Nanobody variants against an actinomycete acetone carboxylase

The binder covers a patch of short strands and flanking loops on acetone carboxylase from Actinomycetes. Valines give the strands a hydrophobic face, bordered by acidic and basic side chains. All structures and outcomes here come from computational models assessed at the interface, and none is measured.

The target, possibly a single domain: MPACQTRPVSDRESPAICAAKGCRAAAIWAVVWNNPKLHAPDREKVWVACDEHKQPLADHLAVRSFLKRVEPLRAAD

The starting nanobody: QLQLVESGGGLVQAGGSMRLSCAASRNILLYTMGWHRQAPGKQRELVAKILLRRPNYADSVKGRFTISRDNTKNTVYLQMNSLKVEDTAVYYCAARDYNYDDYYWGQGTQVTVSS

Backbone model:
């Protein structure tokens, strides 16, 4: 199971890098989630992921019923 | 620190249209961007927000207002159509980081709708 770390605040100014522990690949997916015990129902959190790790990260959230959706980080056009 | 600057406010007649812009000082891809408004004597209320490609609207503006974003320009827009006197307020651009609960706010822009 890949690590479920959020990136530090300083990384918000960098190119998006996959959130899986130890991964340095460019992120191209947004894994959108909410923990209903911690977050307002309309609050949406995002883990960014590469092709390899989008599914393992999504699966980790889905098992906990936190997953909302997986979508491309950037839209075509 | 993320800085937000609104523009496009002013005076408009009821039934008219106006477009607000919010320029961000850095990349906004991973932020929930939004517009809030505050009329005199009232609490600030959410008007519209957008995360990635999914907008959400307050019921009072659905069908009349459209939020959009241009990530290449780090800019968020609010197109306001069919304006009503009750839309009169100071409009604030807001940003909330995708994983952190901090809010960043612009200085606000006045929108005044006259009958």
């Amino acid at each position: 199971m890949p690590a479920c770390q959020t990136r530090p605040v300083s990384d918000r100014e960098s190119p998006a890098i996959c959130a899986a522990k130890g991964c340095r690949a460019a992120a191209i997916w947004a894994v959108v989630w909410n923990n209903p015990k911690l977050h307002a129902p309309d609050r949406e959190k995002v883990w960014v992921a590469c092709d390899e790790h989008k599914q393992p990260l999504a699966d980790h959230l889905a098992v906990r019923s936190f997953l909302k959706r997986v979508e491309p980080l950037r839209a075509a056009d | 620190q993320l800085q937000l600057v609104e523009s496009g406010g002013g005076l408009v007649q009821a039934g008219g249209s106006m477009r607000l812009s919010c320029a961000a000082s850095r990349n906004i891809l991973l932020y929930t961007m939004g517009w809030h408004r505050q009329a005199p004597g009232k609490q600030r209320e959410l008007v519209a927000k957008i995360l990635l490609r999914r907008p959400n609207y307050a019921d009072s503006v659905k069908g009349r207002f459209t939020i959009s974003r241009d990530n290449t320009k780090n800019t968020v827009y609010l197109q306001m159509n069919s304006l009503k006197v009750e839309d009169t307020a100071v409009y604030y651009c807001a940003a909330r980081d995708y994983n952190y609960d901090d809010y960043y706010w612009g200085q606000g822009t006045q929108v005044t709708v006259s009958s």

Numbering is sequential along each chain, without antibody conventions. Every replacement is in the binder and is made on the current lead, initially the starting nanobody.

With serine in place of Arg54 in CDR2 and glycine in place of Asp97 in CDR3, predicted affinity rises above the start. Arg54 lay against the like-charged target Arg69, whereas serine hydrogen-bonds to target Arg69 and Glu71. Glycine gives up a salt bridge to target Arg12 but keeps the backbone hydrogen bond to target Arg43. Relief of repulsion may help, though neither replacement can be credited alone. Both are carried forward.

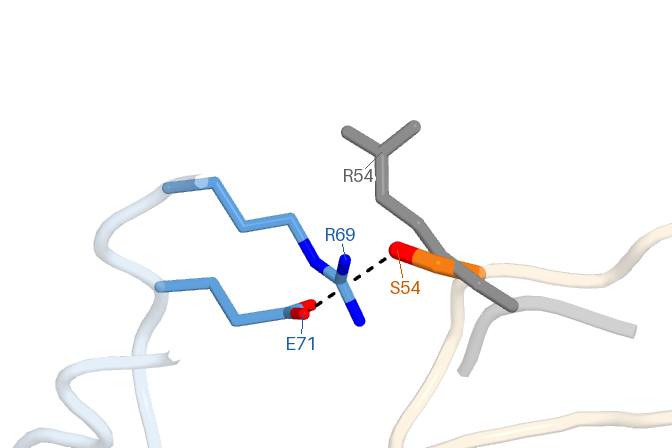
Serine (orange) in place of Arg54 (gray), with target Arg69 and Glu71 (blue). In every panel, a dashed line is a polar contact in that particular model; only those that persist from model to model count as bonds in the text.

With histidine in place of Leu52 and lysine in place of Asn99, modelled recognition is far poorer than in the current lead. Leu52 rested on target Glu71, and Asn99 hydrogen-bonded to target Val9, Asp11 and Lys45. The design has no reliable placement, so the cause is unresolved.

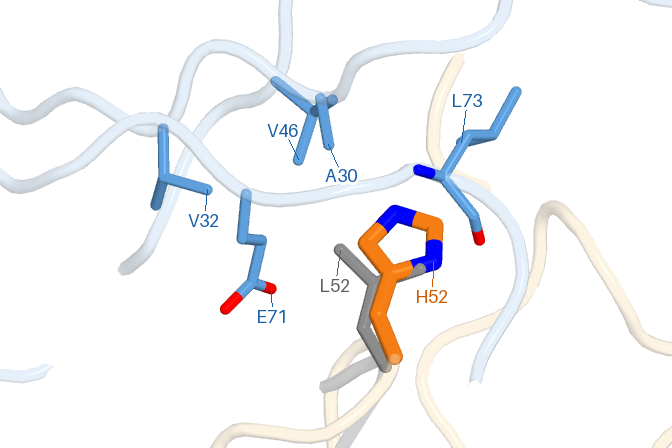
Histidine in place of Leu52, with target Ala30, Val32 and Glu71.

Asparagine in place of Leu51, together with threonine in place of Arg96, is predicted to impair binding severely. Leu51 covered target Val32, Glu44 and Val46, while Arg96 lay against target Arg43. A polar amide may suit the valines poorly, but no convincing complex emerges to check this.

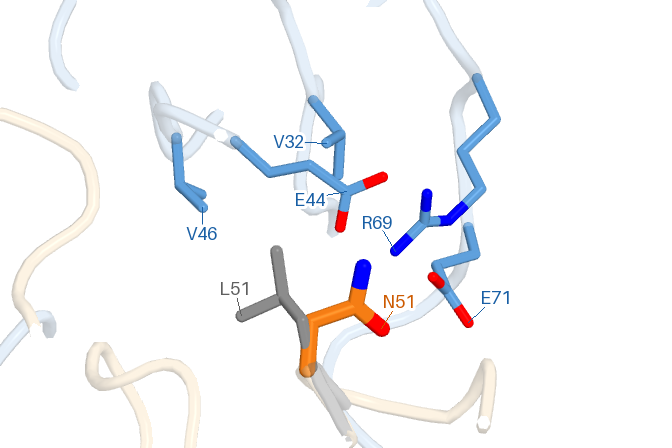
Asparagine in place of Leu51, overlaid on the earlier pose, with target Val32, Glu44 and Val46.

Carrying tryptophan in place of Arg26 in CDR1, the nanobody is expected to bind more weakly than the current lead. The arginine sat near target Arg12, and tryptophan finds no lasting partner. Removing a like charge ought to help, so the contacts do not explain the loss.

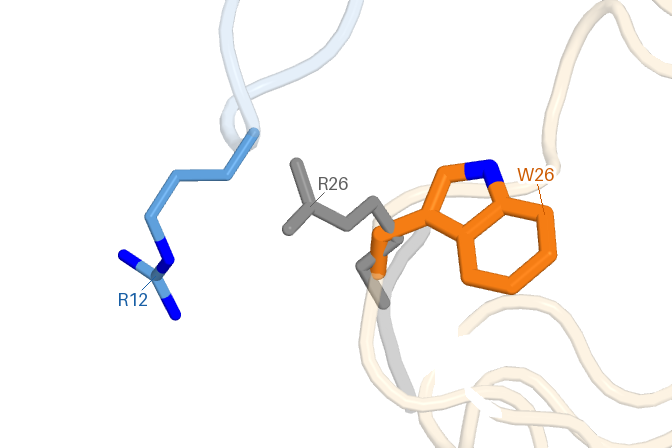
Tryptophan in place of Arg26, with target Arg12.

With glutamine in place of Arg26, predicted affinity sinks below the current lead. Glutamine also fails to engage the target, and binder Tyr98 and Tyr100 lose their packing on target Asp11, which suggests an indirect effect on CDR3.

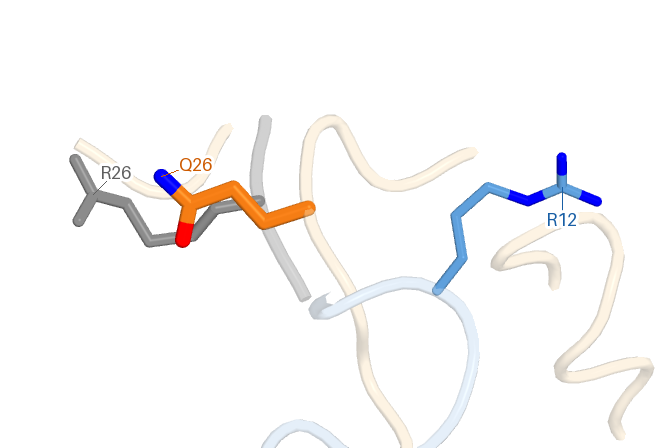
Glutamine in place of Arg26, with target Arg12.

With phenylalanine in place of Tyr98, modelled recognition about equals that of the current lead, which stays. The residue still meets target Asp11 and Val46, adds backbone hydrogen bonds to both, and reaches target Val9. The tyrosine hydroxyl appears dispensable.

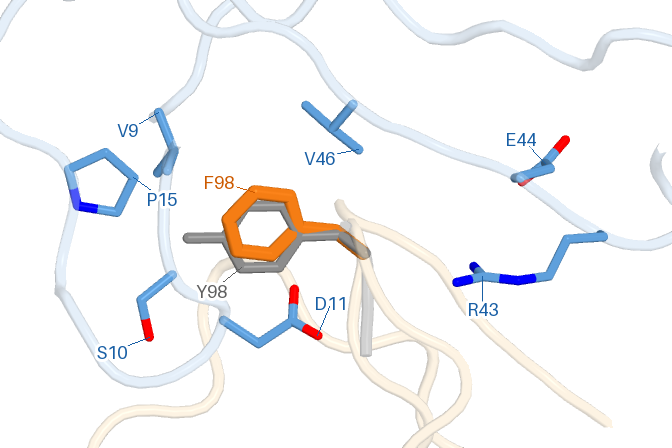
Phenylalanine in place of Tyr98, with target Val9, Asp11 and Val46.

Tryptophan in place of Leu51 greatly impairs computed binding. Leucine fitted against target Val32, Glu44 and Val46, while this design cannot be placed with confidence. The indole is plausibly too bulky for that spot, despite being hydrophobic.

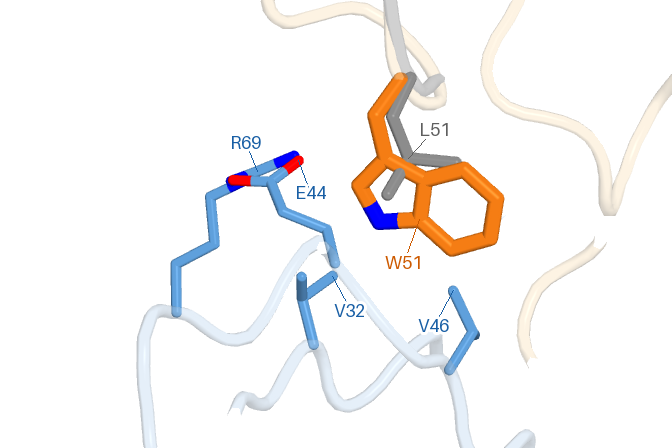
Tryptophan in place of Leu51, overlaid on the earlier pose, with target Val32, Glu44 and Val46.

Carrying alanine in place of Tyr98, the design is predicted to bind far more strongly and becomes the current lead. Alanine still touches target Val46, and its backbone hydrogen-bonds to target Asp11 and Arg43. Elsewhere, binder Leu29 meets target Leu73, binder Leu52 meets target Ala30, and the backbone of binder Arg53 bonds to target Glu71. Losing the ring probably lets the binding loops seat more closely.

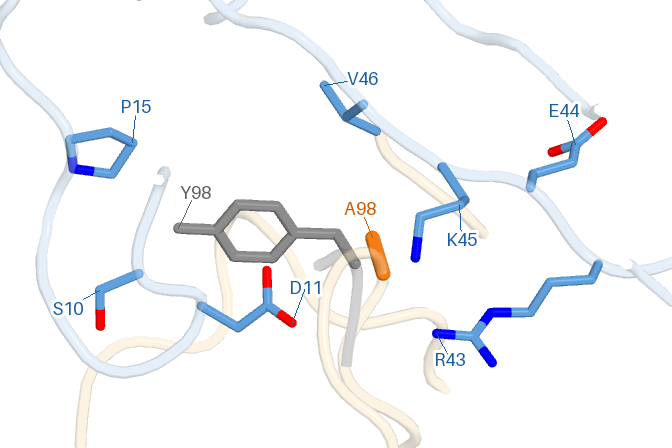
Alanine in place of Tyr98, with target Asp11, Arg43 and Val46.

With glutamine in place of Tyr100 and tyrosine in place of Asp101, predicted affinity falls far below the current lead. Tyr100 lay on target Ser10, with a backbone bond to target Asp11, and Asp101 formed a salt bridge with target Arg43. Losing that charge pair may matter, but the replacements come together and leave no trustworthy pose.

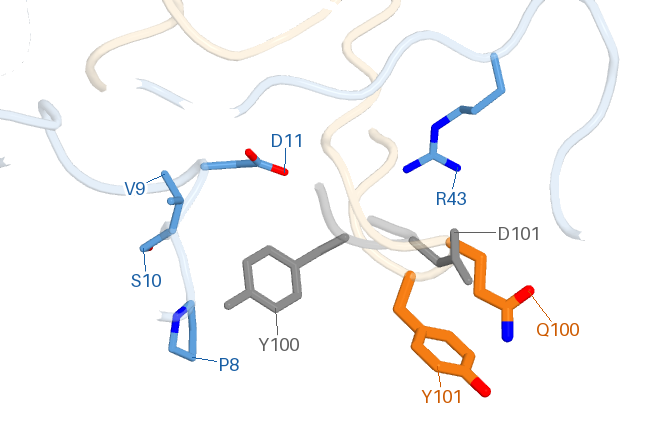
Glutamine and tyrosine in place of Tyr100 and Asp101, overlaid on the earlier pose, with target Ser10, Asp11 and Arg43.

With tyrosine in place of Arg26 and proline in place of Ser54, modelled recognition is much poorer than in the current lead. Arg26 touched target Arg12, and Ser54 bonded to target Arg69 and Glu71. Proline lacks the hydroxyl and could distort CDR2, although the complex is too uncertain to apportion blame.

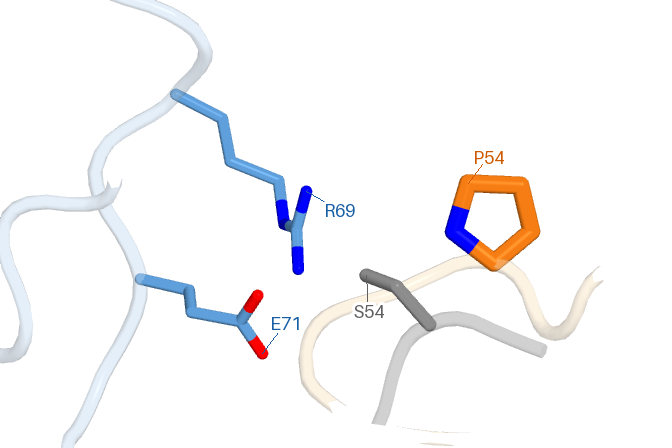
Proline in place of Ser54, overlaid on the earlier pose, with target Arg69 and Glu71.

Lysine in place of Arg96 hardly moves predicted binding and is not kept. Either side chain lays a positive charge against target Arg43, so the chemistry changes little, though binder Gly97 loses its backbone bond to that residue.

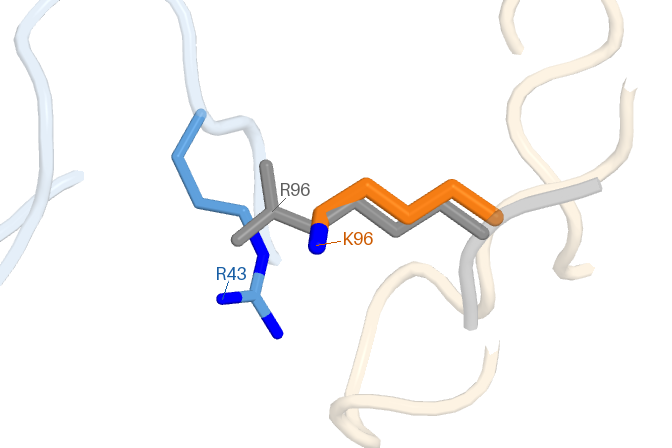
Lysine in place of Arg96, with target Arg43.

Carrying glycine in place of Leu30 and leucine in place of Tyr31, the design is expected to be a far weaker binder than the current lead. Both CDR1 residues rested on target Asp11, and Leu30 also on target Val48. Now glycine only grazes target Val46, and leucine target Val9. The binder shifts and CDR2 loses hydrogen bonds to target Arg69 and Glu71, as though CDR1 packing had steadied it.

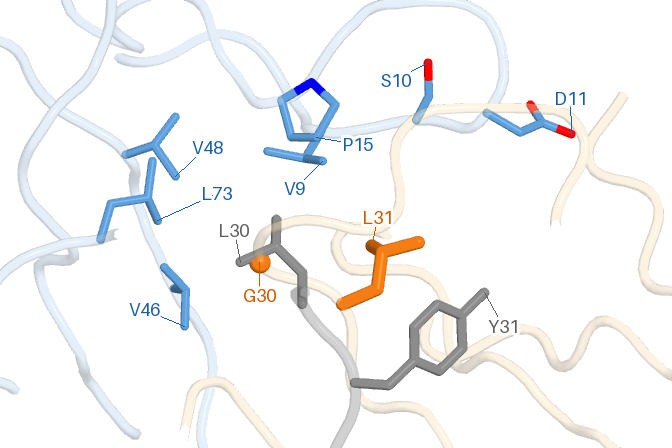
Glycine and leucine in place of Leu30 and Tyr31, with target Val9, Asp11, Val46 and Val48.

With glutamate in place of Ala98, computed affinity drops below the current lead. Glutamate gains a salt bridge to target Arg43 and a hydrogen bond to the backbone of target Glu44, but loses alanine's contacts with target Asp11 and Val46. The new polar bonds may not repay the cost of burying a larger, charged group.

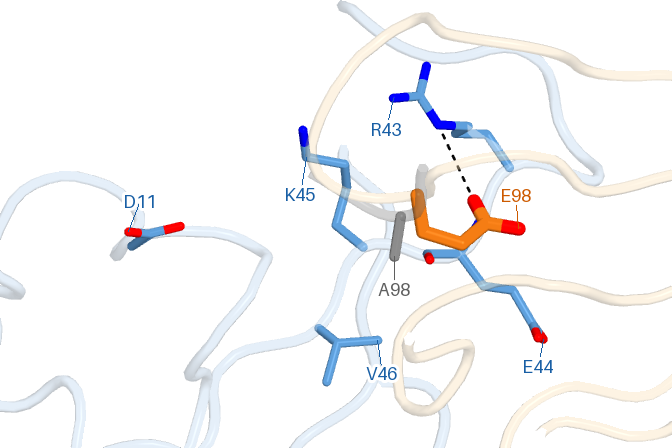
Glutamate in place of Ala98, with target Arg43, Glu44 and Val46.

With tryptophan in place of Asp102 in CDR3, predicted recognition is far poorer than in the current lead. Aspartate paired with target Arg12 despite lying near target Asp11, whereas tryptophan holds no stable contact. The binder shifts, and CDR2 loses contacts with target Ala30 and Glu71. The salt bridge seems to act as an anchor.

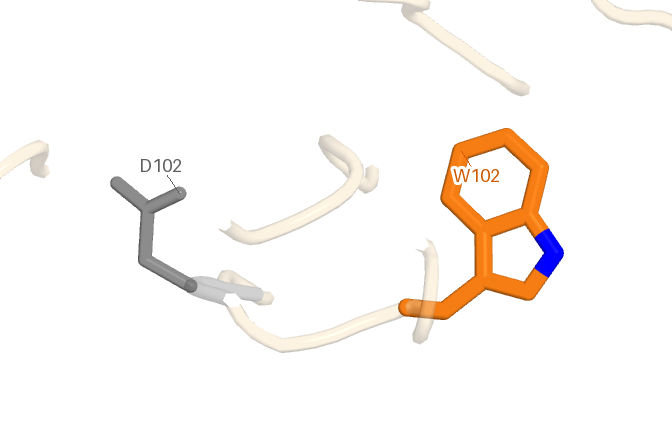
Tryptophan in place of Asp102, with the old binder overlaid on the new pose and no target residue near enough to draw.

Glutamate in place of Tyr100 leaves modelled binding about the same, and the current lead stays. Packing on target Ser10 gives way to a salt bridge with target Arg12 and a backbone bond to target Arg43. The carboxylate also approaches target Asp11, so gains and costs may cancel.

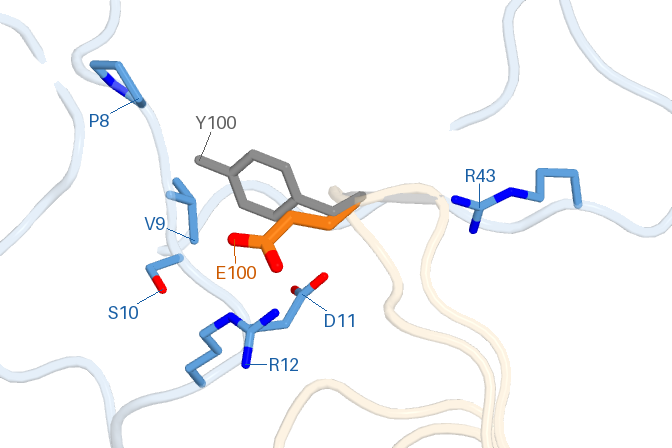
Glutamate in place of Tyr100, with target Ser10, Asp11, Arg12 and Arg43.

Carrying histidine in place of Leu30, the design is predicted to bind much more weakly than the current lead. Leucine lay against target Asp11 and Val48, but histidine settles on nothing. CDR2's hydrogen bonds to target Glu71 also go, as does the bridge from binder Asp102 to target Arg12. This position appears to need an aliphatic side chain.

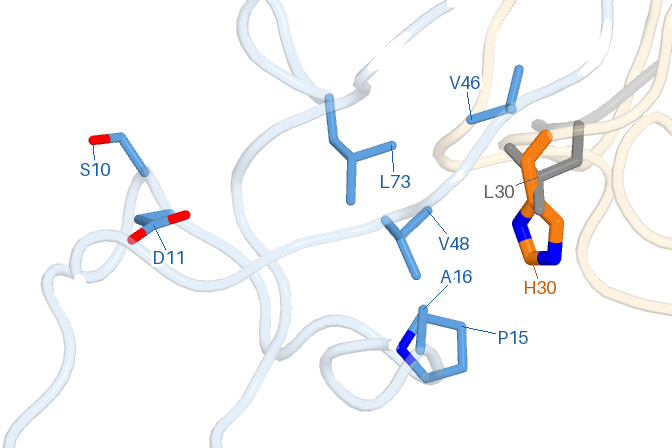
Histidine in place of Leu30, with target Asp11 and Val48.

With histidine in place of Ala98, expected affinity sinks far below the current lead. Histidine still touches target Val46 but loses the backbone bonds to target Asp11 and Arg43, and CDR2 loses contacts with target Ala30 and Glu71. Again, a ring here seems to hinder close seating.

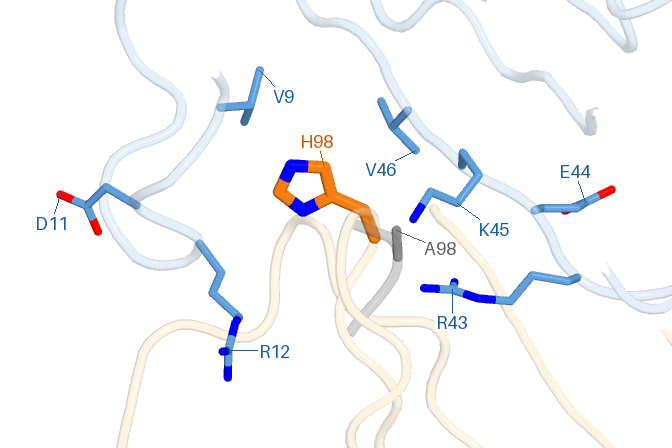
Histidine in place of Ala98, with target Asp11, Arg43 and Val46.

With tyrosine in place of Gly97, computed recognition roughly matches the current lead, and glycine stays. Tyrosine trades the backbone bond to target Arg43 for packing on target Arg12. Binder Arg26 gains a salt bridge to target Glu13 while CDR2 loses contacts with target Ala30 and Glu71, apparently an even exchange.

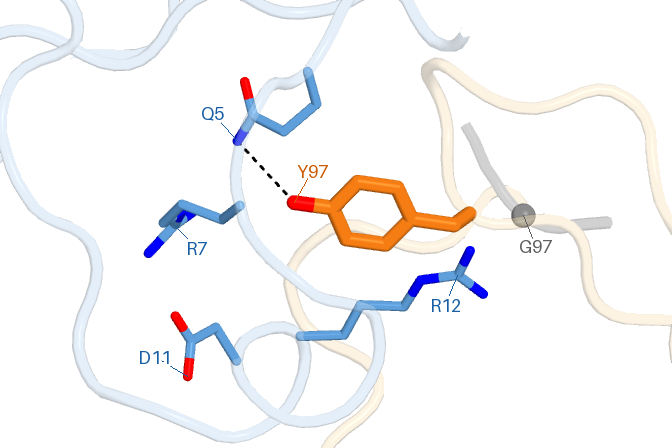
Tyrosine in place of Gly97, with target Asp11 and Arg12.

The best design overall carries serine in place of Arg54, glycine in place of Asp97 and alanine in place of Tyr98. Its predicted binding is far better than the start's, with moderate confidence in the modelled interface.

Its sequence: QLQLVESGGGLVQAGGSMRLSCAASRNILLYTMGWHRQAPGKQRELVAKILLRSPNYADSVKGRFTISRDNTKNTVYLQMNSLKVEDTAVYYCAARGANYDDYYWGQGTQVTVSS

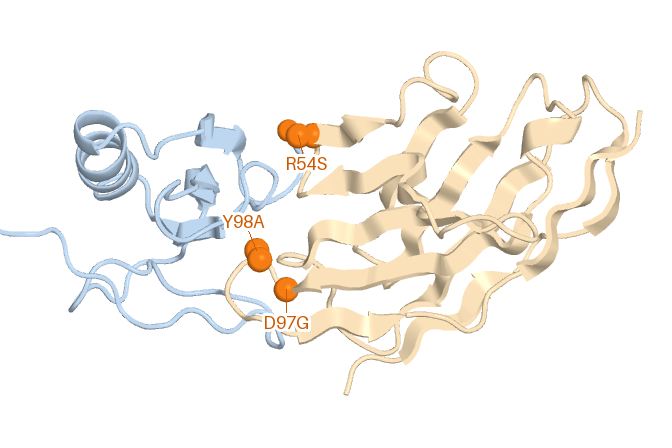
The final complex, with the target pale blue, the binder pale orange and side chains that differ from the start as orange spheres.

Against this target, the predictions favor medium-sized aliphatic side chains over the strands, with binder Leu30 on target Val48 and binder Leu51 on target Val46. In CDR3 they favor a small residue, alanine, at position 98, where the surrounding backbone bonds to target Asp11, Arg43 and Lys45. Around the edge they favor binder Asp102 facing target Arg12. Binder Asp101 facing target Arg43, and a small polar Ser54 beside target Arg69 and Glu71, also look useful, though that evidence comes from paired replacements.

Binder Arg26 is worth keeping for reasons the contacts leave unclear, while positions 96, 97 and 100 tolerate lysine, tyrosine and glutamate respectively. The models argue against rings or glutamate at binder position 98, tryptophan at 51 or 102, and histidine at 30. An added salt bridge does not by itself promise better predicted binding.